# Reshaping a minibinder against a CSD domain-containing protein

The starting design was a 67-residue minibinder, two helices joined by a loop, lying across the strands of its target, a CSD domain-containing protein from Alphaproteobacteria.

Target sequence: MQPQQNQTETDAESEPAVRVEGRVKWFDPAKGYGFVVPDAGTDGSGLKRDVLLHISVMRKFGRDQAQEGARIVCTVATRDRGYQVEEVLELAVIEEEGEAEAGGPLEVVLVKWFNRTKGYGFVQRRDDPEDIFIHMVVVRKAGIEDLQPGQALLASVGKGQKGRHIISAKLPP

Starting binder: HLSKSMRANFERELASLKEGLKDTKEMMERMAKSKEKDEESKELMKLLQEGYKELKQEIKDVKEELQ

Computed backbone of the complex, before any changes:
Amino acid sequence: MQPQQNQTETDAESEPAVRVEGRVKWFDPAKGYGFVVPDAGTDGSGLKRDVLLHISVMRKFGRDQAQEGARIVCTVATRDRGYQVEEVLELAVIEEEGEAEAGGPLEVVLVKWFNRTKGYGFVQRRDDPEDIFIHMVVVRKAGIEDLQPGQALLASVGKGQKGRHIISAKLPP
Amino acid sequence: HLSKSMRANFERELASLKEGLKDTKEMMERMAKSKEKDEESKELMKLLQEGYKELKQEIKDVKEELQ
């Protein structure tokens, strides 16, 4: 039993961590960091800046990736050097939040480009020149190894405040 | 030769990279003003400095594609 050594290891300059709900702004595992945007909620007004998300904190949670836009629940240290995630409590995977039937009926879309290294790309409806975002998560869930420009997919399209995106996809029969 | 669609995609990527560069720079500036000089702060500054350098290069690369 060693209670005194644990007590002497406390972060003397850190204030108590604040529980924060928000969205992953971006996270780059190769760079080893990213940022979280706190929700505008009851305590979101107290955190008016983006919060640093370090890969070591992600690894303690058991993940090495965080998807842009994913819901995250975490504790945040408000250090003199800036806000930093201390512990991740929850991190959504986009397909876990999306239901297979949340979108409308499947429609044909054509792949414009897809970058496997960045983990996303864009598709387009035949009659609408506006690009529709497609994330690697959707592609992998569909069992598709790779996407080529011009390839057709059957996909359910959603529309959010950030534009149109693919909710689910599959290869045509 | 860039199609209209490919150009739009590179412009969106450029905007995202510029936002990442801004986020990284702002954190570096806060850390530079901080009195925290412990090993964790030094390692984090090094990480951010490398990330900043990489983001600048990625921005340069995307700008060349748009030329």

On the binder's first helix, Asp23, Thr24 and Met27 covered target Lys25, Trp26, Tyr33 and Phe35. Its loop met target Asp80 and Arg81, while its second helix leaned on target Lys31, Tyr33 and Leu52.

All structures and outcomes here came from computational prediction, and real binding may differ. Each step made replacements in the incumbent, the best design up to that point.

## Step 1: N9Y and L55Y

Binder Asn9, on the first helix, had no consistent partner, and Leu55, on the second, rested against target Lys31. The pair was predicted to improve binding and gave a new incumbent.

The pose shifted, with Tyr9 settling against target Phe122, Phe133, Lys162 and Gly163. Tyr55 kept its old contact, reached target Trp26 and hydrogen-bonded to target Asp28. Covering exposed aromatic surface probably helped, though either ring could have been responsible.

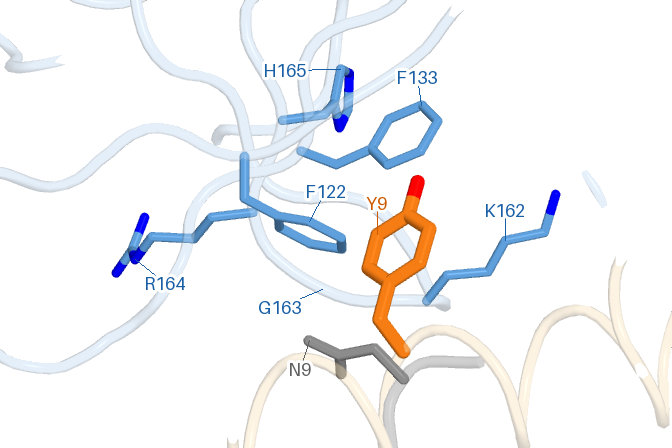
N9Y beside target Phe122, Phe133 and Lys162, with the old side chain gray, the new one orange and target residues blue. In every panel, a dashed line is a polar contact in that particular model; the text follows the consensus of the predictions, so the two can differ.

## Step 2: E36R and E65I

In the binder's loop, Glu36 lay along target Arg79, Asp80 and Arg81. Glu65, late in the second helix, engaged target Lys118 and Tyr120. Predicted affinity hardly moved, so the incumbent stayed.

Arg36 formed a salt bridge with target Asp80 but faced the like charge of Arg79, while Ile65 only grazed target Tyr120. Gains and losses may have cancelled.

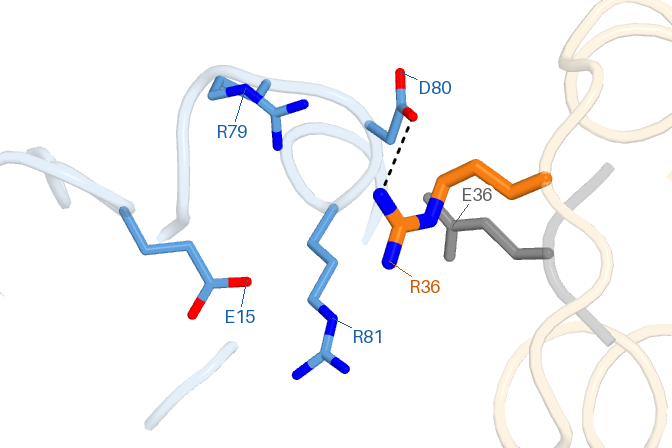
E36R near target Arg79, Asp80 and Arg81.

## Step 3: M27Y and E65M

Binder Met27 touched target Phe35, Leu52 and Gly82, while Glu65 had a salt bridge to target Lys118 and a hydrogen bond to Tyr120. Replacing both left predicted binding about level, and neither was kept.

Tyr27 added a hydrogen bond to the backbone of target Tyr83, and Met65 moved to target Trp113. Losing the glutamate's polar contacts may have offset a gain from the ring.

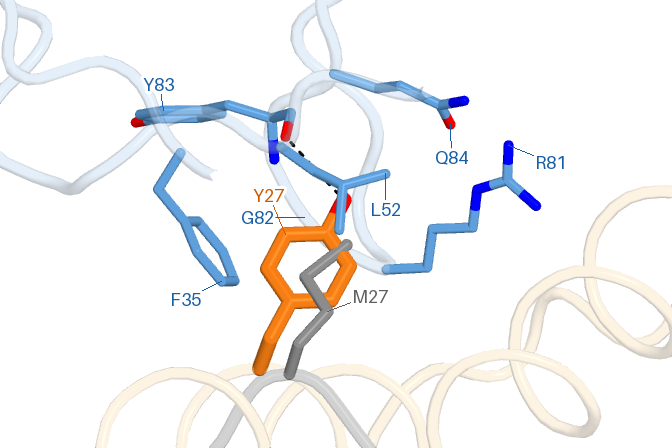
M27Y among target Phe35, Leu52, Gly82 and Tyr83.

## Step 4: G20K and E65D

Binder Gly20, midway along the first helix, scarcely reached target Trp26, and Glu65 still held target Lys118 and Tyr120. Predicted affinity rose, and both replacements were carried forward.

Lys20 lay against target Trp26, despite the nearby positive charge of target Lys162. Asp65 preserved the salt bridge and hydrogen bond. Lysine's long hydrocarbon stem plausibly covered surface that glycine could not, but its effect was not isolated.

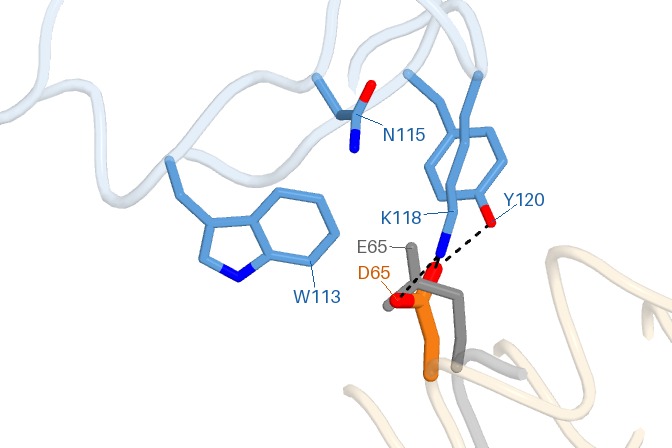
E65D beside target Lys118 and Tyr120.

## Step 5: F10L, E13F and M27Y

Along the binder's first helix, Phe10 touched target Trp113, Tyr120 and Phe122, Glu13 paired with target Lys162, and Met27 met target Phe35 and Arg81. Together the replacements were predicted to improve binding, and this design became the incumbent.

Leu10 retained target Tyr120 and Phe122. Phe13 traded the salt bridge for contact with target Tyr120 and Phe133, and Tyr27 again bonded to the backbone of target Tyr83. Broader packing on both aromatic patches was a likely reason, with no way to divide the credit.

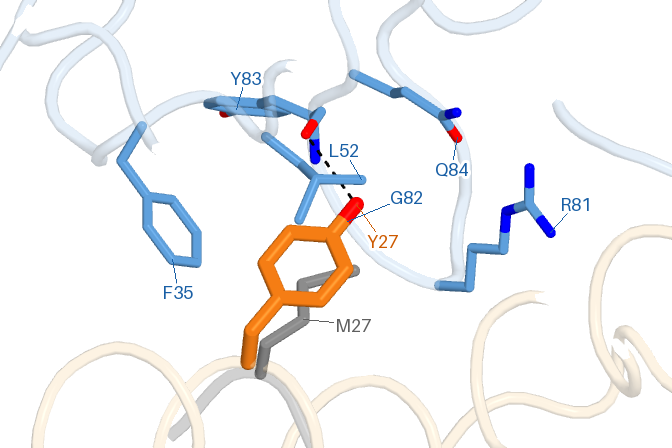
M27Y with target Phe35, Leu52 and Tyr83.

## Step 6: M6E, Y27F and Y55L

Binder Met6, early in the first helix, touched target Lys112, Trp113, Phe122 and Asp131. Tyr27 and Tyr55 hydrogen-bonded to target Tyr83 and Asp28, respectively. Predicted affinity held steady, and the incumbent remained.

Glu6 paired with target Lys112 but sat near the like-charged Asp131. Phe27 kept the ring's packing, while Leu55 touched only target Lys31. Both tyrosine hydrogen bonds seemed dispensable, although new salt bridges could have masked a cost.

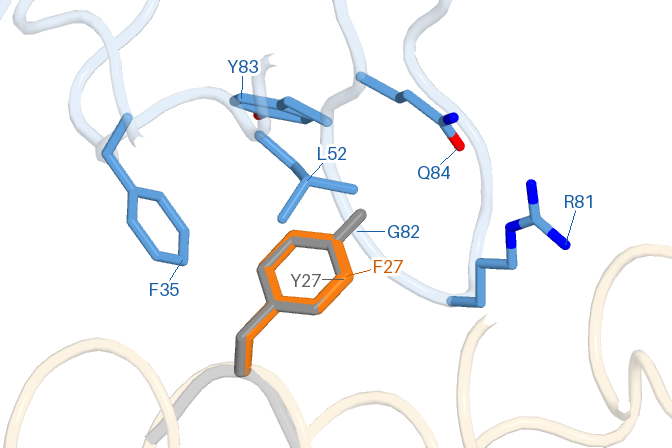
Y27F beside target Phe35, Leu52 and Tyr83.

## Step 7: E19M and R30T

Both first-helix residues faced like charges: binder Glu19 was near target Glu68, and Arg30 lay against target Arg49, Arg81 and Gly82. The replacements made no clear difference to predicted binding and were dropped.

Met19 reached target Lys25 and Trp26, whereas Thr30 barely reached its neighbors. Lost packing perhaps balanced any relief from repulsion.

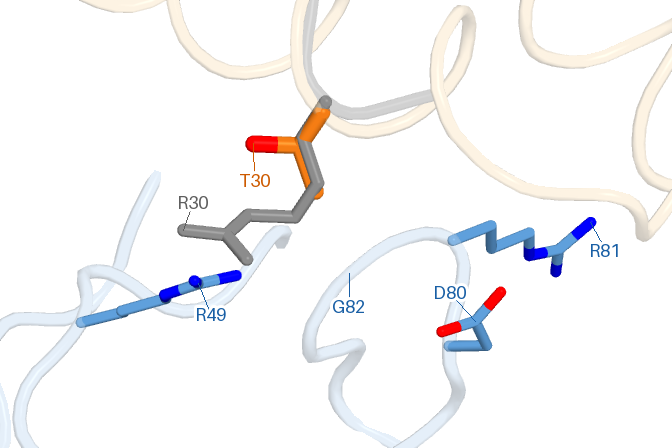
R30T near target Arg49, Arg81 and Gly82.

## Step 8: L10N and M31K

Binder Leu10 sat against target Tyr120 and Phe122, and Met31, late in the same helix, against target Arg81. Predicted affinity fell, leaving the incumbent in place.

Asn10 lost touch with target Tyr120, and Lys31 made only glancing contacts. A polar amide probably suited the aromatic surface poorly, and a positive charge near target Arg81 may also have hurt.

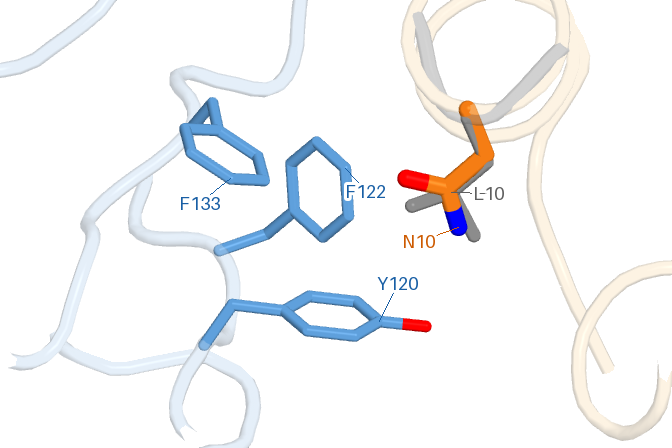
L10N beside target Tyr120, Phe122 and Phe133.

## Step 9: Y27M, L44I and V62F

Binder Tyr27 nestled among target Phe35, Leu52, Gly82 and Tyr83. On the second helix, Leu44 touched target Leu52 and Val62 touched target Tyr120. This combination was predicted to impair binding severely and was discarded.

Met27 retained only target Phe35. Ile44 and Phe62 kept their partners, but binder Phe13 lost target Tyr120. Removing the ring at 27 may have been costly, yet methionine and tyrosine had fared alike in step 3, so crowding by Phe62 or the branching of Ile44 could also have mattered.

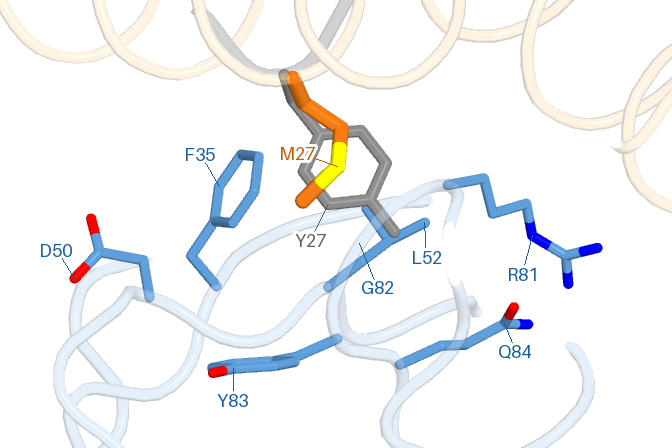
Y27M among target Phe35, Leu52, Gly82 and Tyr83.

## Step 10: F13Y and D61Q

Binder Phe13 contacted target Tyr120, Phe133 and Lys162, and second-helix Asp61 bonded through its backbone to target Lys118. With predicted affinity essentially unchanged, the incumbent stood.

Tyr13 added a hydrogen bond to target His135, possibly worth little more than one to water. Gln61 kept the backbone bond, which needed no particular side chain.

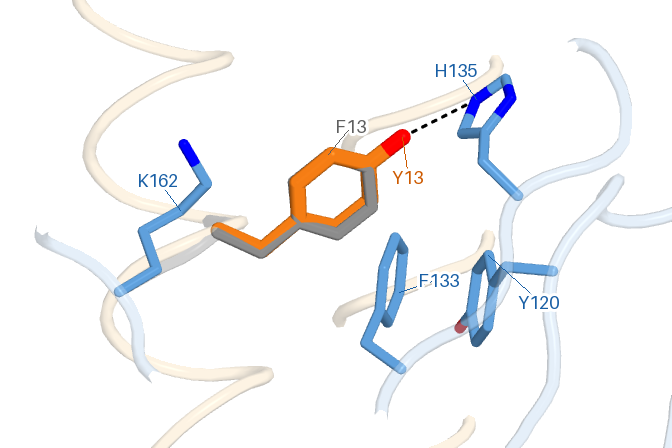
F13Y with target Tyr120, Phe133, His135 and Lys162.

## Step 11: Y9F and Y27F

Binder Tyr9 lay in the patch around target Phe122 and Phe133, and Tyr27 in the one around target Phe35 and Tyr83. Removing both hydroxyls was predicted to leave binding much the same, and the tyrosines stayed.

The phenylalanines kept every packing partner, losing only the bond to target Tyr83. This suggested that the rings mattered more than their hydroxyls.

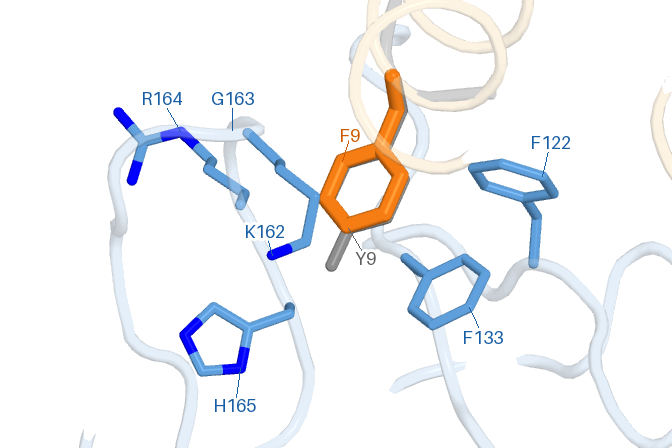
Y9F beside target Phe122, Phe133 and His165.

## Step 12: F13W and S16N

Binder Phe13 spanned target Tyr120, Phe133 and Lys162, while Ser16, a turn away, brushed that lysine. No appreciable change in predicted affinity followed, and neither replacement was adopted.

Trp13 exchanged target Tyr120 for His135, apparently an even trade, and Asn16 remained peripheral.

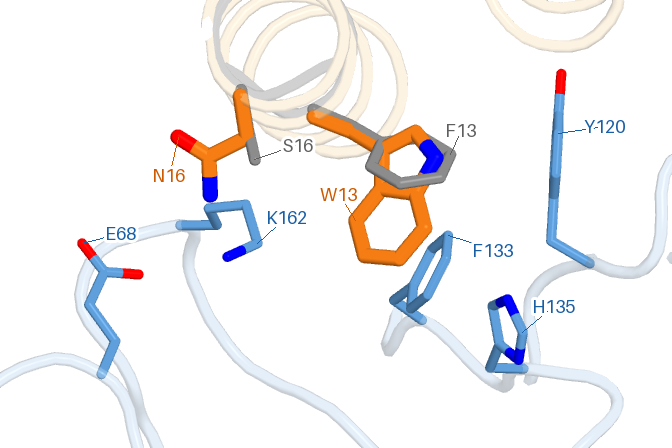
F13W and S16N near target Tyr120, Phe133, His135 and Lys162.

## Step 13: E40D and Y55W

Early in the second helix, binder Glu40 formed salt bridges with target Arg79 and Arg81. Tyr55 met target Trp26, Asp28 and Lys31. Predicted binding was comparable, so the incumbent was retained.

The shorter Asp40 lost both bridges, while Trp55 covered the same neighbors and hydrogen-bonded to target Tyr33. Either the effects balanced or both were small.

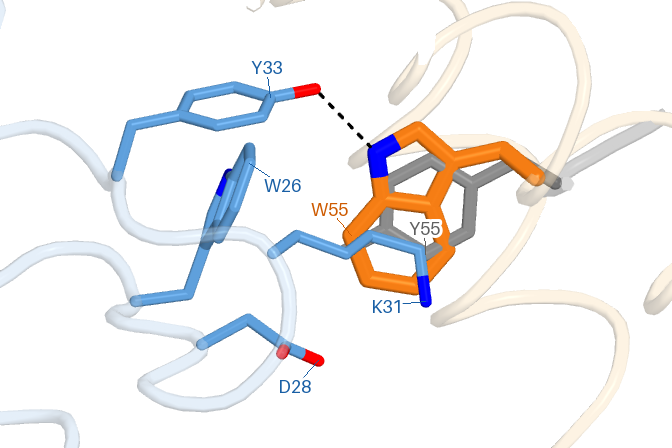
Y55W among target Trp26, Asp28, Lys31 and Tyr33.

## Step 14: K20R and Y27F

Binder Lys20 rested on target Trp26, and Tyr27 bonded to the backbone of target Tyr83. Predicted affinity stayed roughly flat, and the pair was set aside.

Arg20 kept its contact and added a salt bridge to target Asp28, while Phe27 packed without the hydrogen bond. Preserved packing was a plausible explanation.

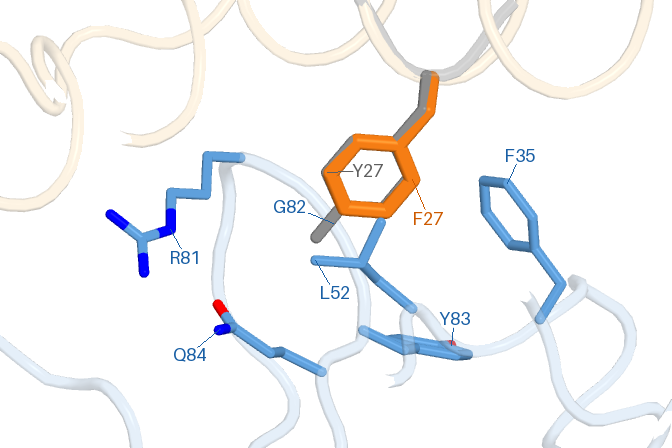
Y27F near target Phe35, Gly82 and Tyr83.

## Step 15: L48I and Y52H

On the binder's second helix, Leu48 pressed against target Tyr33, which binder Tyr52 only skimmed. The variant roughly matched the incumbent in predicted affinity and did not displace it.

Ile48 and His52 reproduced those contacts, suggesting some tolerance at this edge.

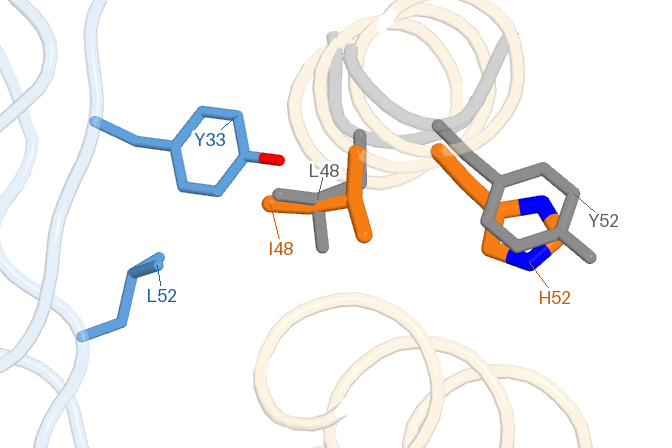
L48I and Y52H beside target Tyr33 and Leu52.

## Step 16: M6V and T24A

Binder Met6 touched target Lys112, Trp113, Phe122 and Asp131, and Thr24 hydrogen-bonded to target Tyr33. Shortening both had little effect on predicted binding, and the incumbent stayed.

Val6 reached only target Phe122 and Asp131, and Ala24 lost the hydrogen bond. The missing contacts apparently contributed little.

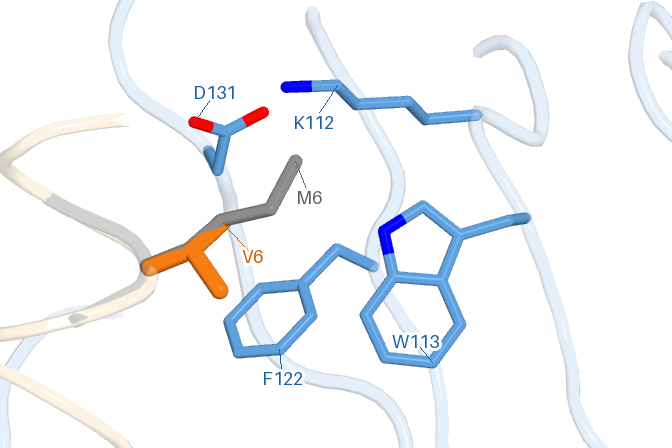
M6V near target Lys112, Trp113, Phe122 and Asp131.

## The resulting design

The best design emerged from step 5 and carried N9Y, F10L, E13F, G20K, M27Y, L55Y and E65D. Its interface was confidently modelled, and its predicted binding was far better than at the start.

Final binder: HLSKSMRAYLERFLASLKEKLKDTKEYMERMAKSKEKDEESKELMKLLQEGYKEYKQEIKDVKEDLQ

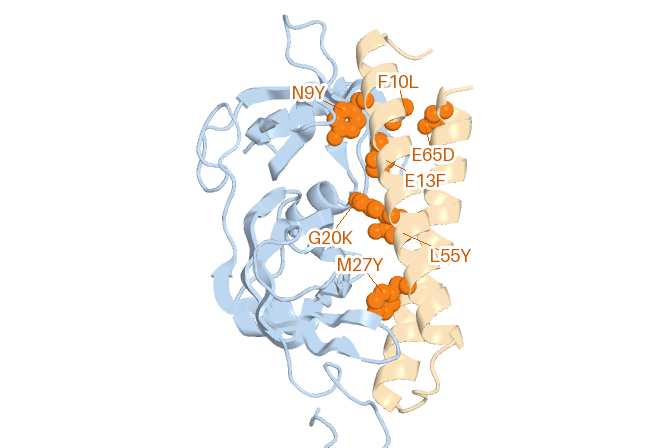
The whole final complex, with the target pale blue, the binder pale orange and side chains that differ from the start as orange spheres.

## What this target wants

The predictions favored covering both of the target's aromatic patches. Against target Tyr120, Phe122 and Phe133, that meant rings at binder positions 9 and 13 with a hydrophobic residue at 10. Tyrosine or phenylalanine served at 9, and either of those or tryptophan at 13.

Around target Trp26, Tyr33 and Phe35, they favored tyrosine or phenylalanine at binder position 27 and a long side chain, lysine or arginine, at 20. Position 55 accepted tyrosine, tryptophan or leucine. Acidic binder residues at 36, 40 and 65 complemented target Arg79, Arg81 and Lys118, though individual salt bridges and hydrogen bonds appeared negotiable.

The combinations to avoid were a polar residue at binder position 10 with lysine at 31, and loss of the ring at 27 alongside isoleucine at 44 and a bulky ring at 62. Since replacements always came together, these preferences were firmer for combinations than for any single position.